A binder for the Inhibitor I9 domain of the subtilisin-like protease CPC735_005570, from Coccidioides posadasii, faces a chemically mixed surface. The site consists mostly of strands, where hydrophobic side chains lie among lysines and acidic residues. The problem is to cover the greasy parts while leaving the polar ones with partners or access to water.

The target sequence is: SYIVVMRDGLSTDAFNSHTTQISGFRNEDRNVKASLKKTFDLNGLKGYSGTFDEATIRQIANDPAVKYIEHDRI

The starting minibinder, 94 residues long, is: SNLDNYNLTNHDDLIDAFADVRELVEELPSAEVKKAYKKLQDLAAEGKGPDGPPDFSPEAVQAAKEVRALLPKVEDEEVAENILFLIDVVEAKS

Structure prediction before any mutation:
């Protein structure tokens, strides 16, 4: 799984637009909605975790709203 | 389990998430993992401003790193992933 942390100062509207866009990629990922289950929006700290295919991860990594992504390995 | 669906919007939500995951942690065999998790839980709850941004102390961040080092000992993958989410939140602010 991965954790995605959004850029400092990102608005709640922009955060919601981003997560909606990522969830909309299920045409290329048959199970995207099940992959984006945990979010946090703690007054300036925004992000989410889930499982994503490599095409989706590349799109997330290229989004300027994203501060960083980490692959959460257990 | 509903532990797959967290939407943390404030510090109380974070406290509640730690408590929910604690119920699963208490079923784990490792006393070391249980002790480290409880230490992290207690320290993360000491955050400032109930309506403001989370302000995790250096001690809370260090406790998160200690739990992270113990994650390979957590054989229940679902529990491990829930712990990982919480430690990632604590460390993301630092």

Nothing here is measured: all structures and binding effects are computational predictions.

At the start, binder Tyr6, Asn7 and Leu8 form a strand that hydrogen-bonds along target Thr39 and Asp41. A binder loop meets target Asn43, and the binder's fourth helix lies across target Ile3, Phe40 and Leu45. Each mutant is made from, and compared with, the incumbent, the best design so far. All edits are to the binder.

Scoring Pro53Gln/Lys93Leu suggests much poorer binding to the target. In the incumbent, loop residue Pro53 rests against target Asn43, and Lys93, ending the fourth helix, against target Leu45. The mutant cannot be placed reliably, so contacts do not explain the result.

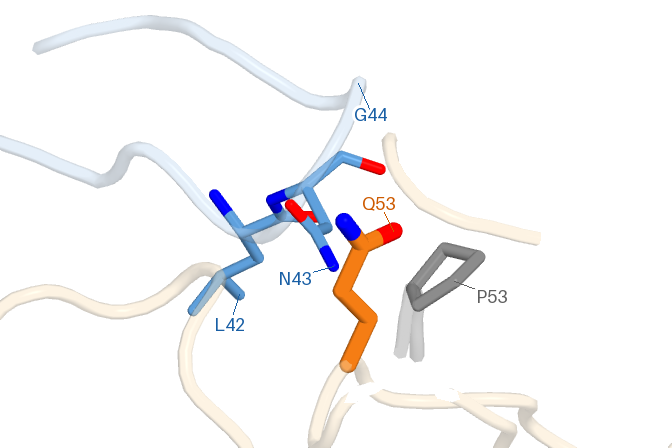
Pro53Gln is laid onto the incumbent's pose, with the old side chain gray, the new one orange, and target Leu42, Asn43 and Gly44 blue. Only one of the repeated predictions is pictured each time, with dashes for its possible hydrogen bonds; some don't hold up in repeat predictions, and the text doesn't count them.

Predicted binding under Ala17Met/Asp88Val/Lys93Leu is greatly improved. Met17, in the first helix, newly reaches target Lys38, and Leu93 covers target Leu42 as well as Leu45. Val88 keeps the fourth helix against target Ile3 while removing a negative charge beside target Glu70 and Asp72. Binder Arg68 gains a salt bridge to that glutamate, though Ala80 leaves target Ile74. Less repulsion and more hydrophobic burial probably both help. This mutant becomes the incumbent.

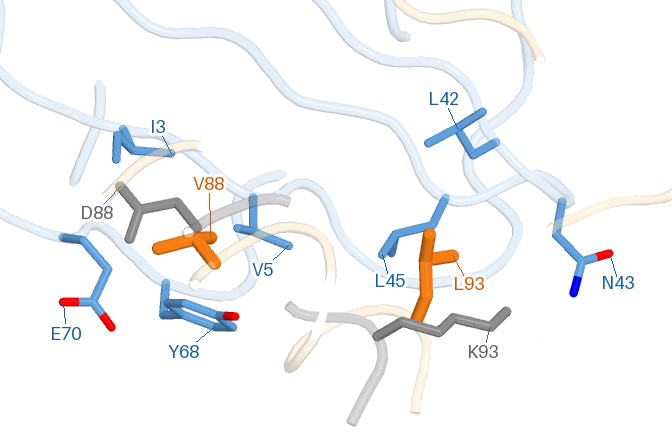
Asp88Val and Lys93Leu are shown with target Ile3, Leu42, Leu45 and Glu70.

Given Leu3Phe/Leu8Ala, the model would expect diminished binding. Ala8 keeps the strand's backbone hydrogen bonds, but its methyl group no longer reaches target Phe40. Phe3, near the amino terminus, loses a backbone hydrogen bond to target Lys38. Either loss could matter.

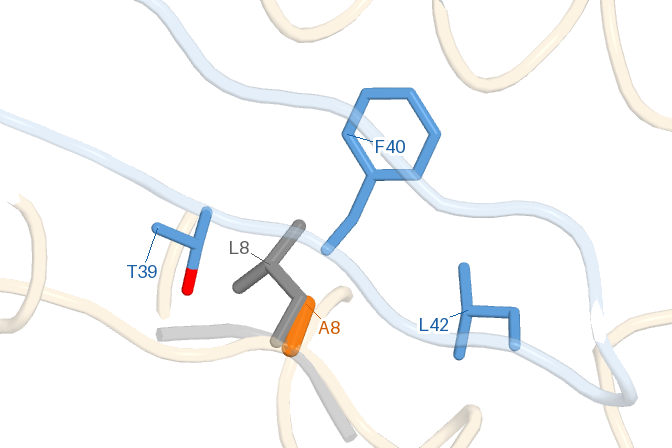
Leu8Ala is shown with target Thr39, Phe40 and Leu42.

Scoring Glu59Ser/Asn82Ile/Phe85Ile predicts much poorer binding. In the fourth helix, Ile82 trades a hydrogen bond to target Lys38 for nonpolar contact, and Ile85 loses the contact its aromatic predecessor makes with target Phe40. Binder Met17 also leaves that lysine. Position 59, in the third helix, has no lasting contact either way, making it the least likely cause.

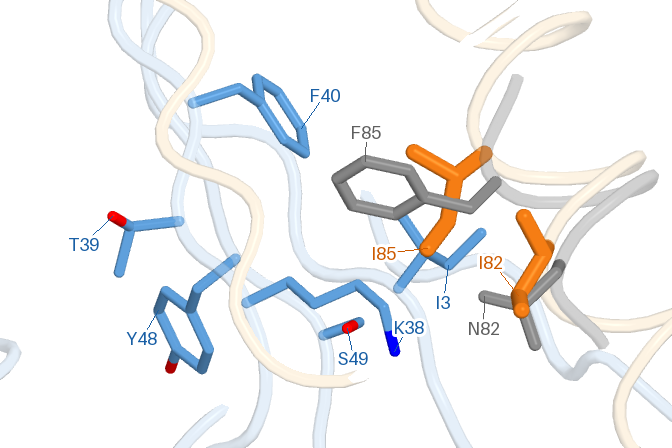
Phe85Ile and Asn82Ile appear beside target Ile3, Lys38, Phe40 and Ser49.

Computed binding under Tyr6Arg/Leu8Tyr/Glu81Ala is roughly preserved, and the incumbent stays. Arg6 gives up side-chain contact with target Lys38, but Tyr8 reaches both that lysine and target Phe40, with backbone pairing intact. Ala81, in the fourth helix, sheds both a repulsion and most of its contact with target Asp72. Gains and losses may cancel.

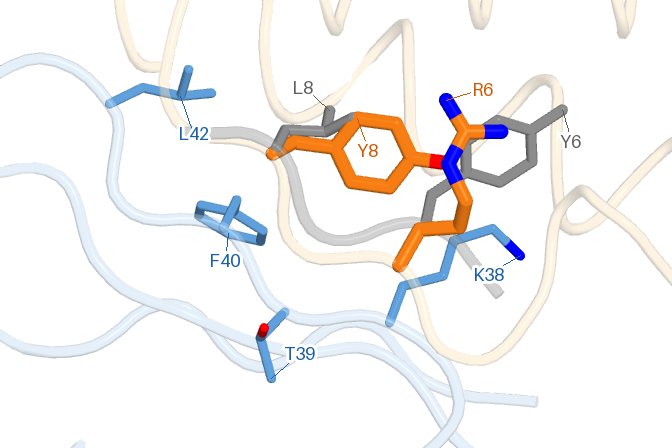
Leu8Tyr and Tyr6Arg are drawn with target Lys38, Thr39 and Phe40.

Given Pro53Gln/Phe56Leu, the model would expect improved binding. Gln53 still lies against target Asn43 and adds a hydrogen bond to its backbone, something a proline side chain cannot offer. Loop position 56 has no lasting contact before or after, so the glutamine is the likelier contributor, although the edits are not separated. Both pass into the new incumbent. Pro53Gln also appears in the first mutant, a warning against judging an edit from one combination.

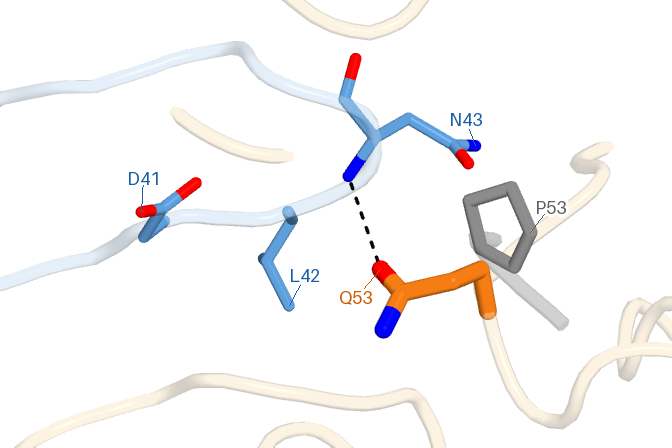
Pro53Gln is shown with target Asp41, Leu42 and Asn43.

Scoring Asp51Ala/Pro54Ala/Leu93Ala predicts poorer binding. Loop residue Asp51 has little contact to lose, but Pro54 and Leu93 both cover target Leu42, and the alanines largely uncover it. Ala93 only grazes target Leu45, and binder Gln53 lets go of target Asn43. This hydrophobic corner seems to need more than methyl groups.

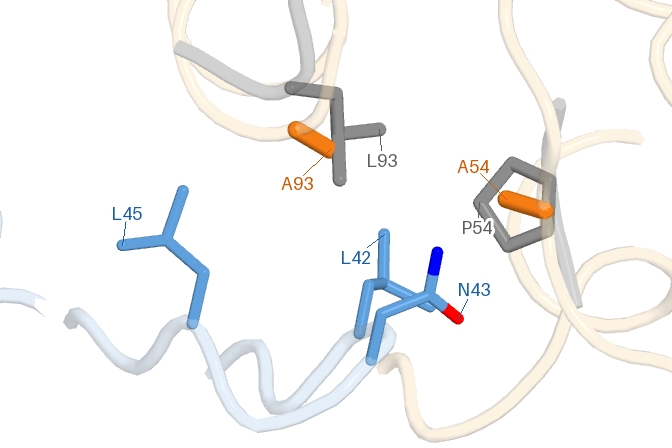
Leu93Ala and Pro54Ala appear with target Leu42, Asn43 and Leu45.

Modelled binding under Phe85Asp/Val88Lys is impaired. Asp85 forms a salt bridge with target Lys38, and Lys88 another with target Glu70. However, Asp85 abandons target Ile3 and Phe40 and sits near the negative target Asp72, while binder Arg68 loses its own bridge. Burying charges means stripping away their water, so the new pairs may not repay the lost hydrophobic contact.

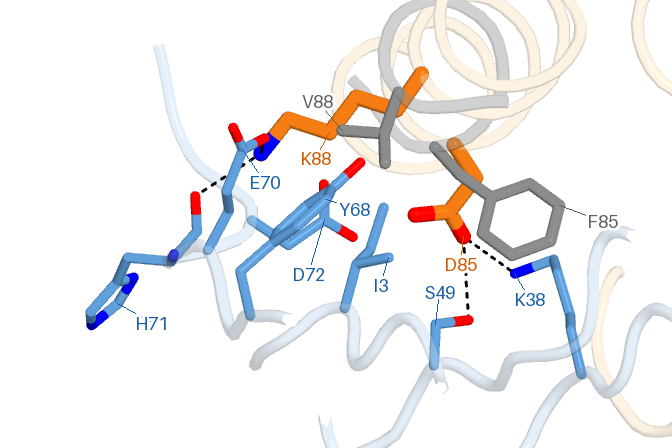
Phe85Asp and Val88Lys are drawn with target Ile3, Lys38, Glu70 and Asp72.

With Asn7Gly/Asp51Tyr, binding is expected to diminish. Gly7 lacks the asparagine's hydrogen bond to target Thr39, and glycine may also loosen the strand. Tyr51 finds no stable partner, while its loop neighbours Gln53 and Pro54 lose their hydrogen bonds to target Asn43.

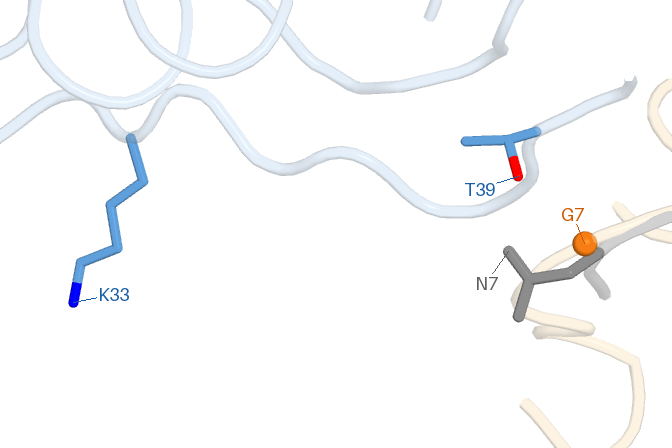
Asn7Gly is shown with target Lys33 and Thr39.

Scoring Asn5Trp/Glu81Gln predicts essentially unchanged binding. Just before the binder's strand, Trp5 leans on target Lys37 in place of a backbone hydrogen bond. Gln81 loses a hydrogen bond to target Ser1 but meets target Asp72 without repulsion. These look like even trades, and neither edit is carried forward.

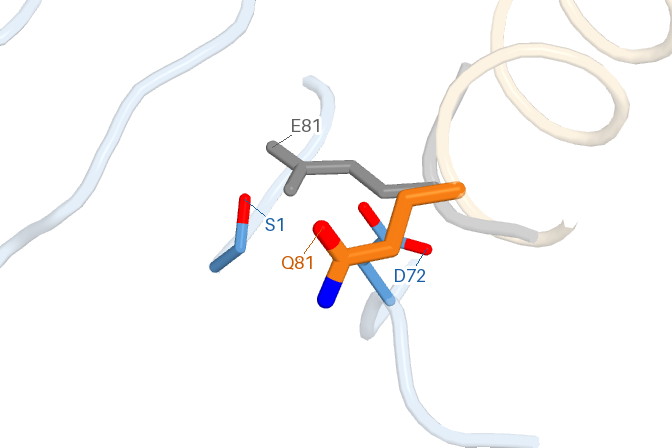
Glu81Gln appears beside target Ser1 and Asp72.

Predicted binding under Phe85Ile/Ala92Trp is severely impaired. Ile85 retains target Ile3 and Phe40 but loses target Lys38 and Ser49. Near the helix's end, Trp92 still touches target Leu45 and also reaches target Gly44 and Asp8, but the binder sits in a different pose. The large ring may not fit the original arrangement.

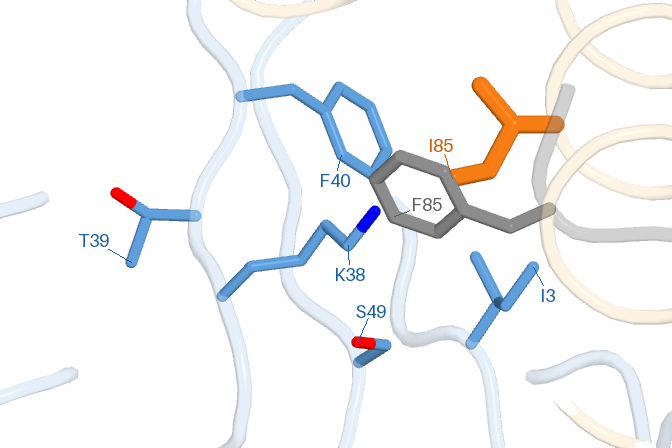
Phe85Ile is drawn with target Ile3, Lys38, Phe40 and Ser49.

Given Leu8Val/Gln53Ser/Val88Glu, the model would expect greatly diminished binding. Val8 keeps the leucine's partners, whereas the short Ser53 loses the hydrogen bond to target Asn43. Glu88 gains one to target Tyr68, but puts negative charge back beside target Glu70, and binder Phe85 leaves target Ile3. Repulsion and a looser loop are plausible causes.

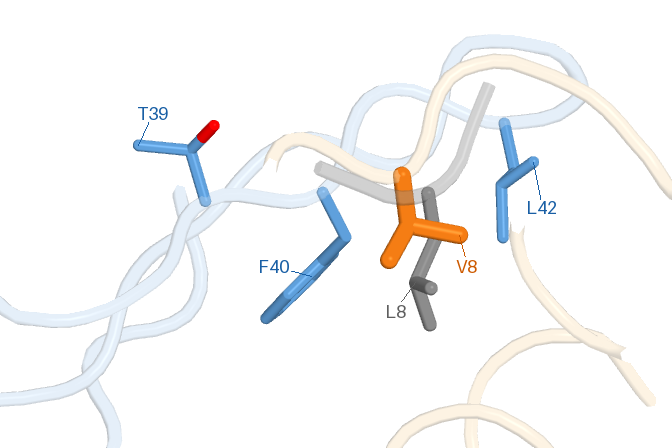
Leu8Val is shown with target Thr39, Phe40 and Leu42.

Scoring Asn7Asp/Val88Asp predicts much poorer binding. The edits replace an amide bonded to target Thr39 and a valine touching target Ile3 and Glu70. No dependable pose emerges, so renewed repulsion at position 88 is only an inference from the starting design.

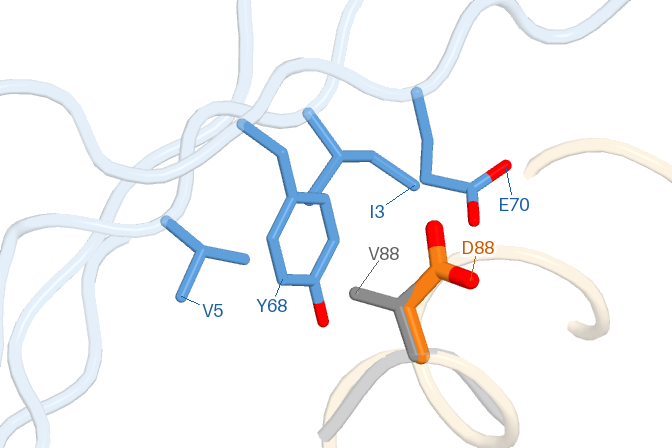
Val88Asp is laid onto the incumbent's pose beside target Ile3, Val5, Tyr68 and Glu70.

Computed binding under Asn7Thr/Arg68Lys/Ala92Ile is impaired. Thr7 loses the hydrogen bond to target Thr39, and Lys68, in the third helix, loses the salt bridge to target Glu70. Ile92 meets target Phe40 instead of Leu45, which binder Leu93 also leaves. With three regions disturbed, no single edit can be blamed.

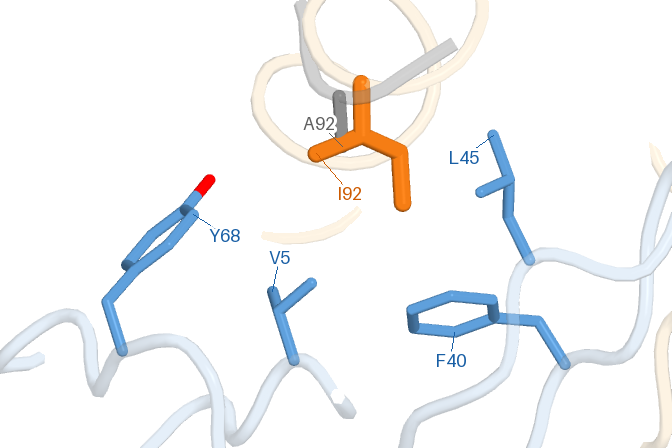
Ala92Ile appears with target Val5, Phe40, Leu45 and Tyr68.

With Asn7Asp/Thr9Ser, binding is expected to fall sharply. In the incumbent, Asn7 bonds to target Thr39, while Thr9, just past the strand, only brushes target Asp41 and Leu42. The mutant's placement is too uncertain to interpret. Both mutants carrying Asp7 behave this way, which hints that an acid is unwelcome there.

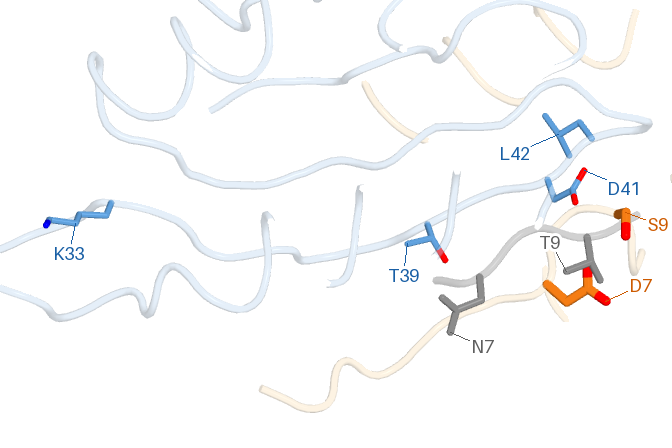
Thr9Ser and Asn7Asp are drawn with target Lys33, Thr39, Asp41 and Leu42.

Scoring Leu84Phe/Val88Trp/Ala92Trp predicts far poorer binding. All three rings on the fourth helix touch more of the target: Phe84 adds target His71, Trp88 adds target Val5, Phe40 and Leu42, and Trp92 also reaches that leucine. Yet the binder shifts, and its Asn7 and Leu8 lose their hydrogen bonds to target Thr39. Bulk on the helix apparently comes at the strand's expense.

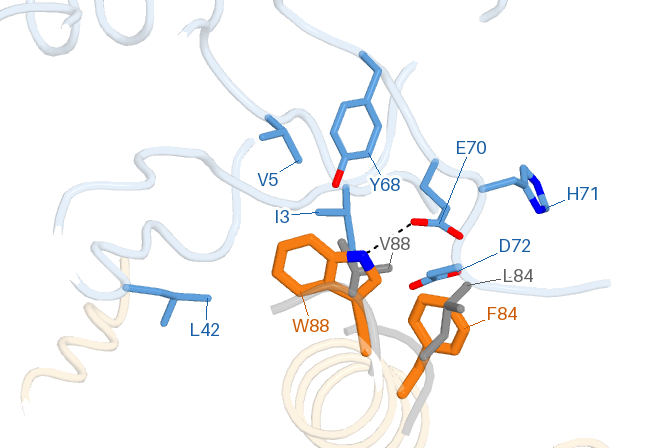
Val88Trp and Leu84Phe are shown with target Ile3, Val5, Leu42, Glu70 and His71.

Modelled binding under Gln53Leu/Arg68Lys is impaired. Leu53 has no amide with which to bond to the backbone of target Asn43, and scarcely reaches it. Lys68 keeps the salt bridge to target Glu70 this time, so the loop edit is the more likely cause.

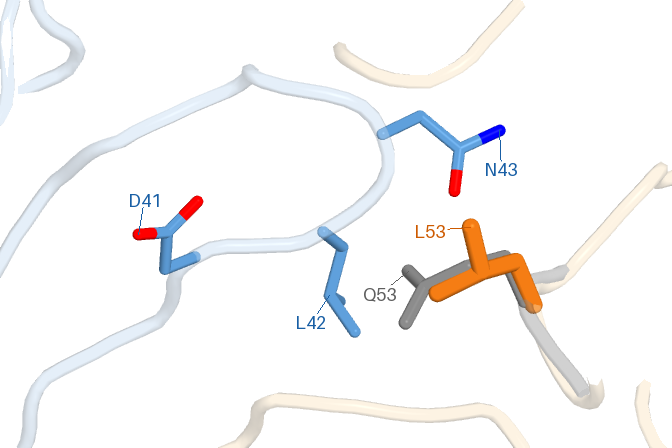
Gln53Leu appears beside target Asp41, Leu42 and Asn43.

Given Asn5Asp/Asp51Asn/Phe85Ser, the model would expect weaker binding. Small, polar Ser85 keeps only target Lys38, giving up target Ile3, Phe40 and Ser49. Binder positions 5 and 3 lose backbone hydrogen bonds to target Lys37 and Lys38, respectively. Position 51 loses only a glancing contact and probably matters less.

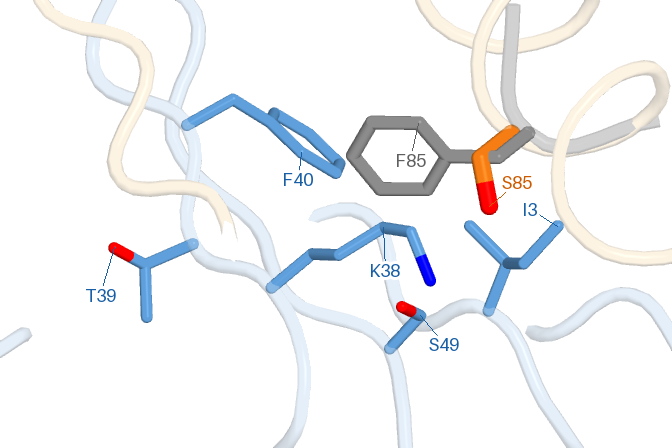
Phe85Ser is drawn with target Ile3, Lys38, Phe40 and Ser49.

Scoring Pro54Asp/Glu81Asp predicts poorer binding. Asp54 loses the proline's contact with target Leu42 and its backbone hydrogen bond to target Asn43. Neighbouring Gln53 detaches too, as it does alongside Ala54, suggesting that proline holds the loop in shape. Asp81 loses the bond to target Ser1 while remaining close to the like charge of target Asp72.

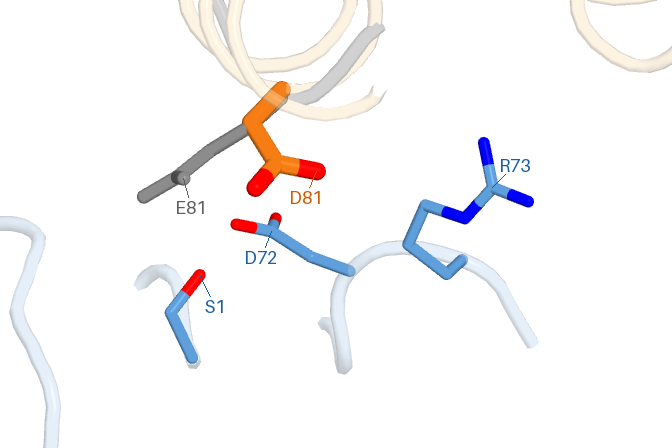
Glu81Asp is shown with target Ser1, Asp72 and Arg73.

The best design overall carries Ala17Met/Pro53Gln/Phe56Leu/Asp88Val/Lys93Leu. Its interface is confidently modelled, and its predicted binding is far better than that of the start.

Its sequence is: SNLDNYNLTNHDDLIDMFADVRELVEELPSAEVKKAYKKLQDLAAEGKGPDGQPDLSPEAVQAAKEVRALLPKVEDEEVAENILFLIVVVEALS

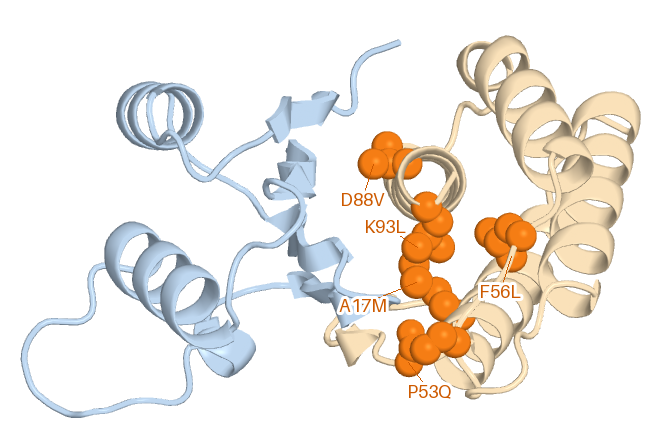
The whole complex shows the target in pale blue and the binder in pale orange, with side chains that differ from the start as orange spheres.

Because every mutant combines edits, preferences at single positions remain inferences. The predictions favor a binder strand paired with target Thr39 and Asp41, with a neutral asparagine at 7 and a side chain at 8 large enough to reach target Phe40, such as leucine or tyrosine. In the loop, they favor Gln53 for hydrogen bonding to target Asn43, supported by a rigid Pro54.

On the fourth helix, they favor aromatic Phe85 across target Ile3, Lys38 and Phe40, compact and uncharged Val88, small Ala92, and hydrophobic Leu93 over target Leu42 and Leu45. Around this core, binder Met17 and Asn82 meet target Lys38 and binder Arg68 pairs with target Glu70, while positions 5, 6 and 81 appear to allow some variety. The predictions argue against acids at 7 or 88, trimming the hydrophobic anchors, and bulky helix residues that gain contacts while displacing the binder.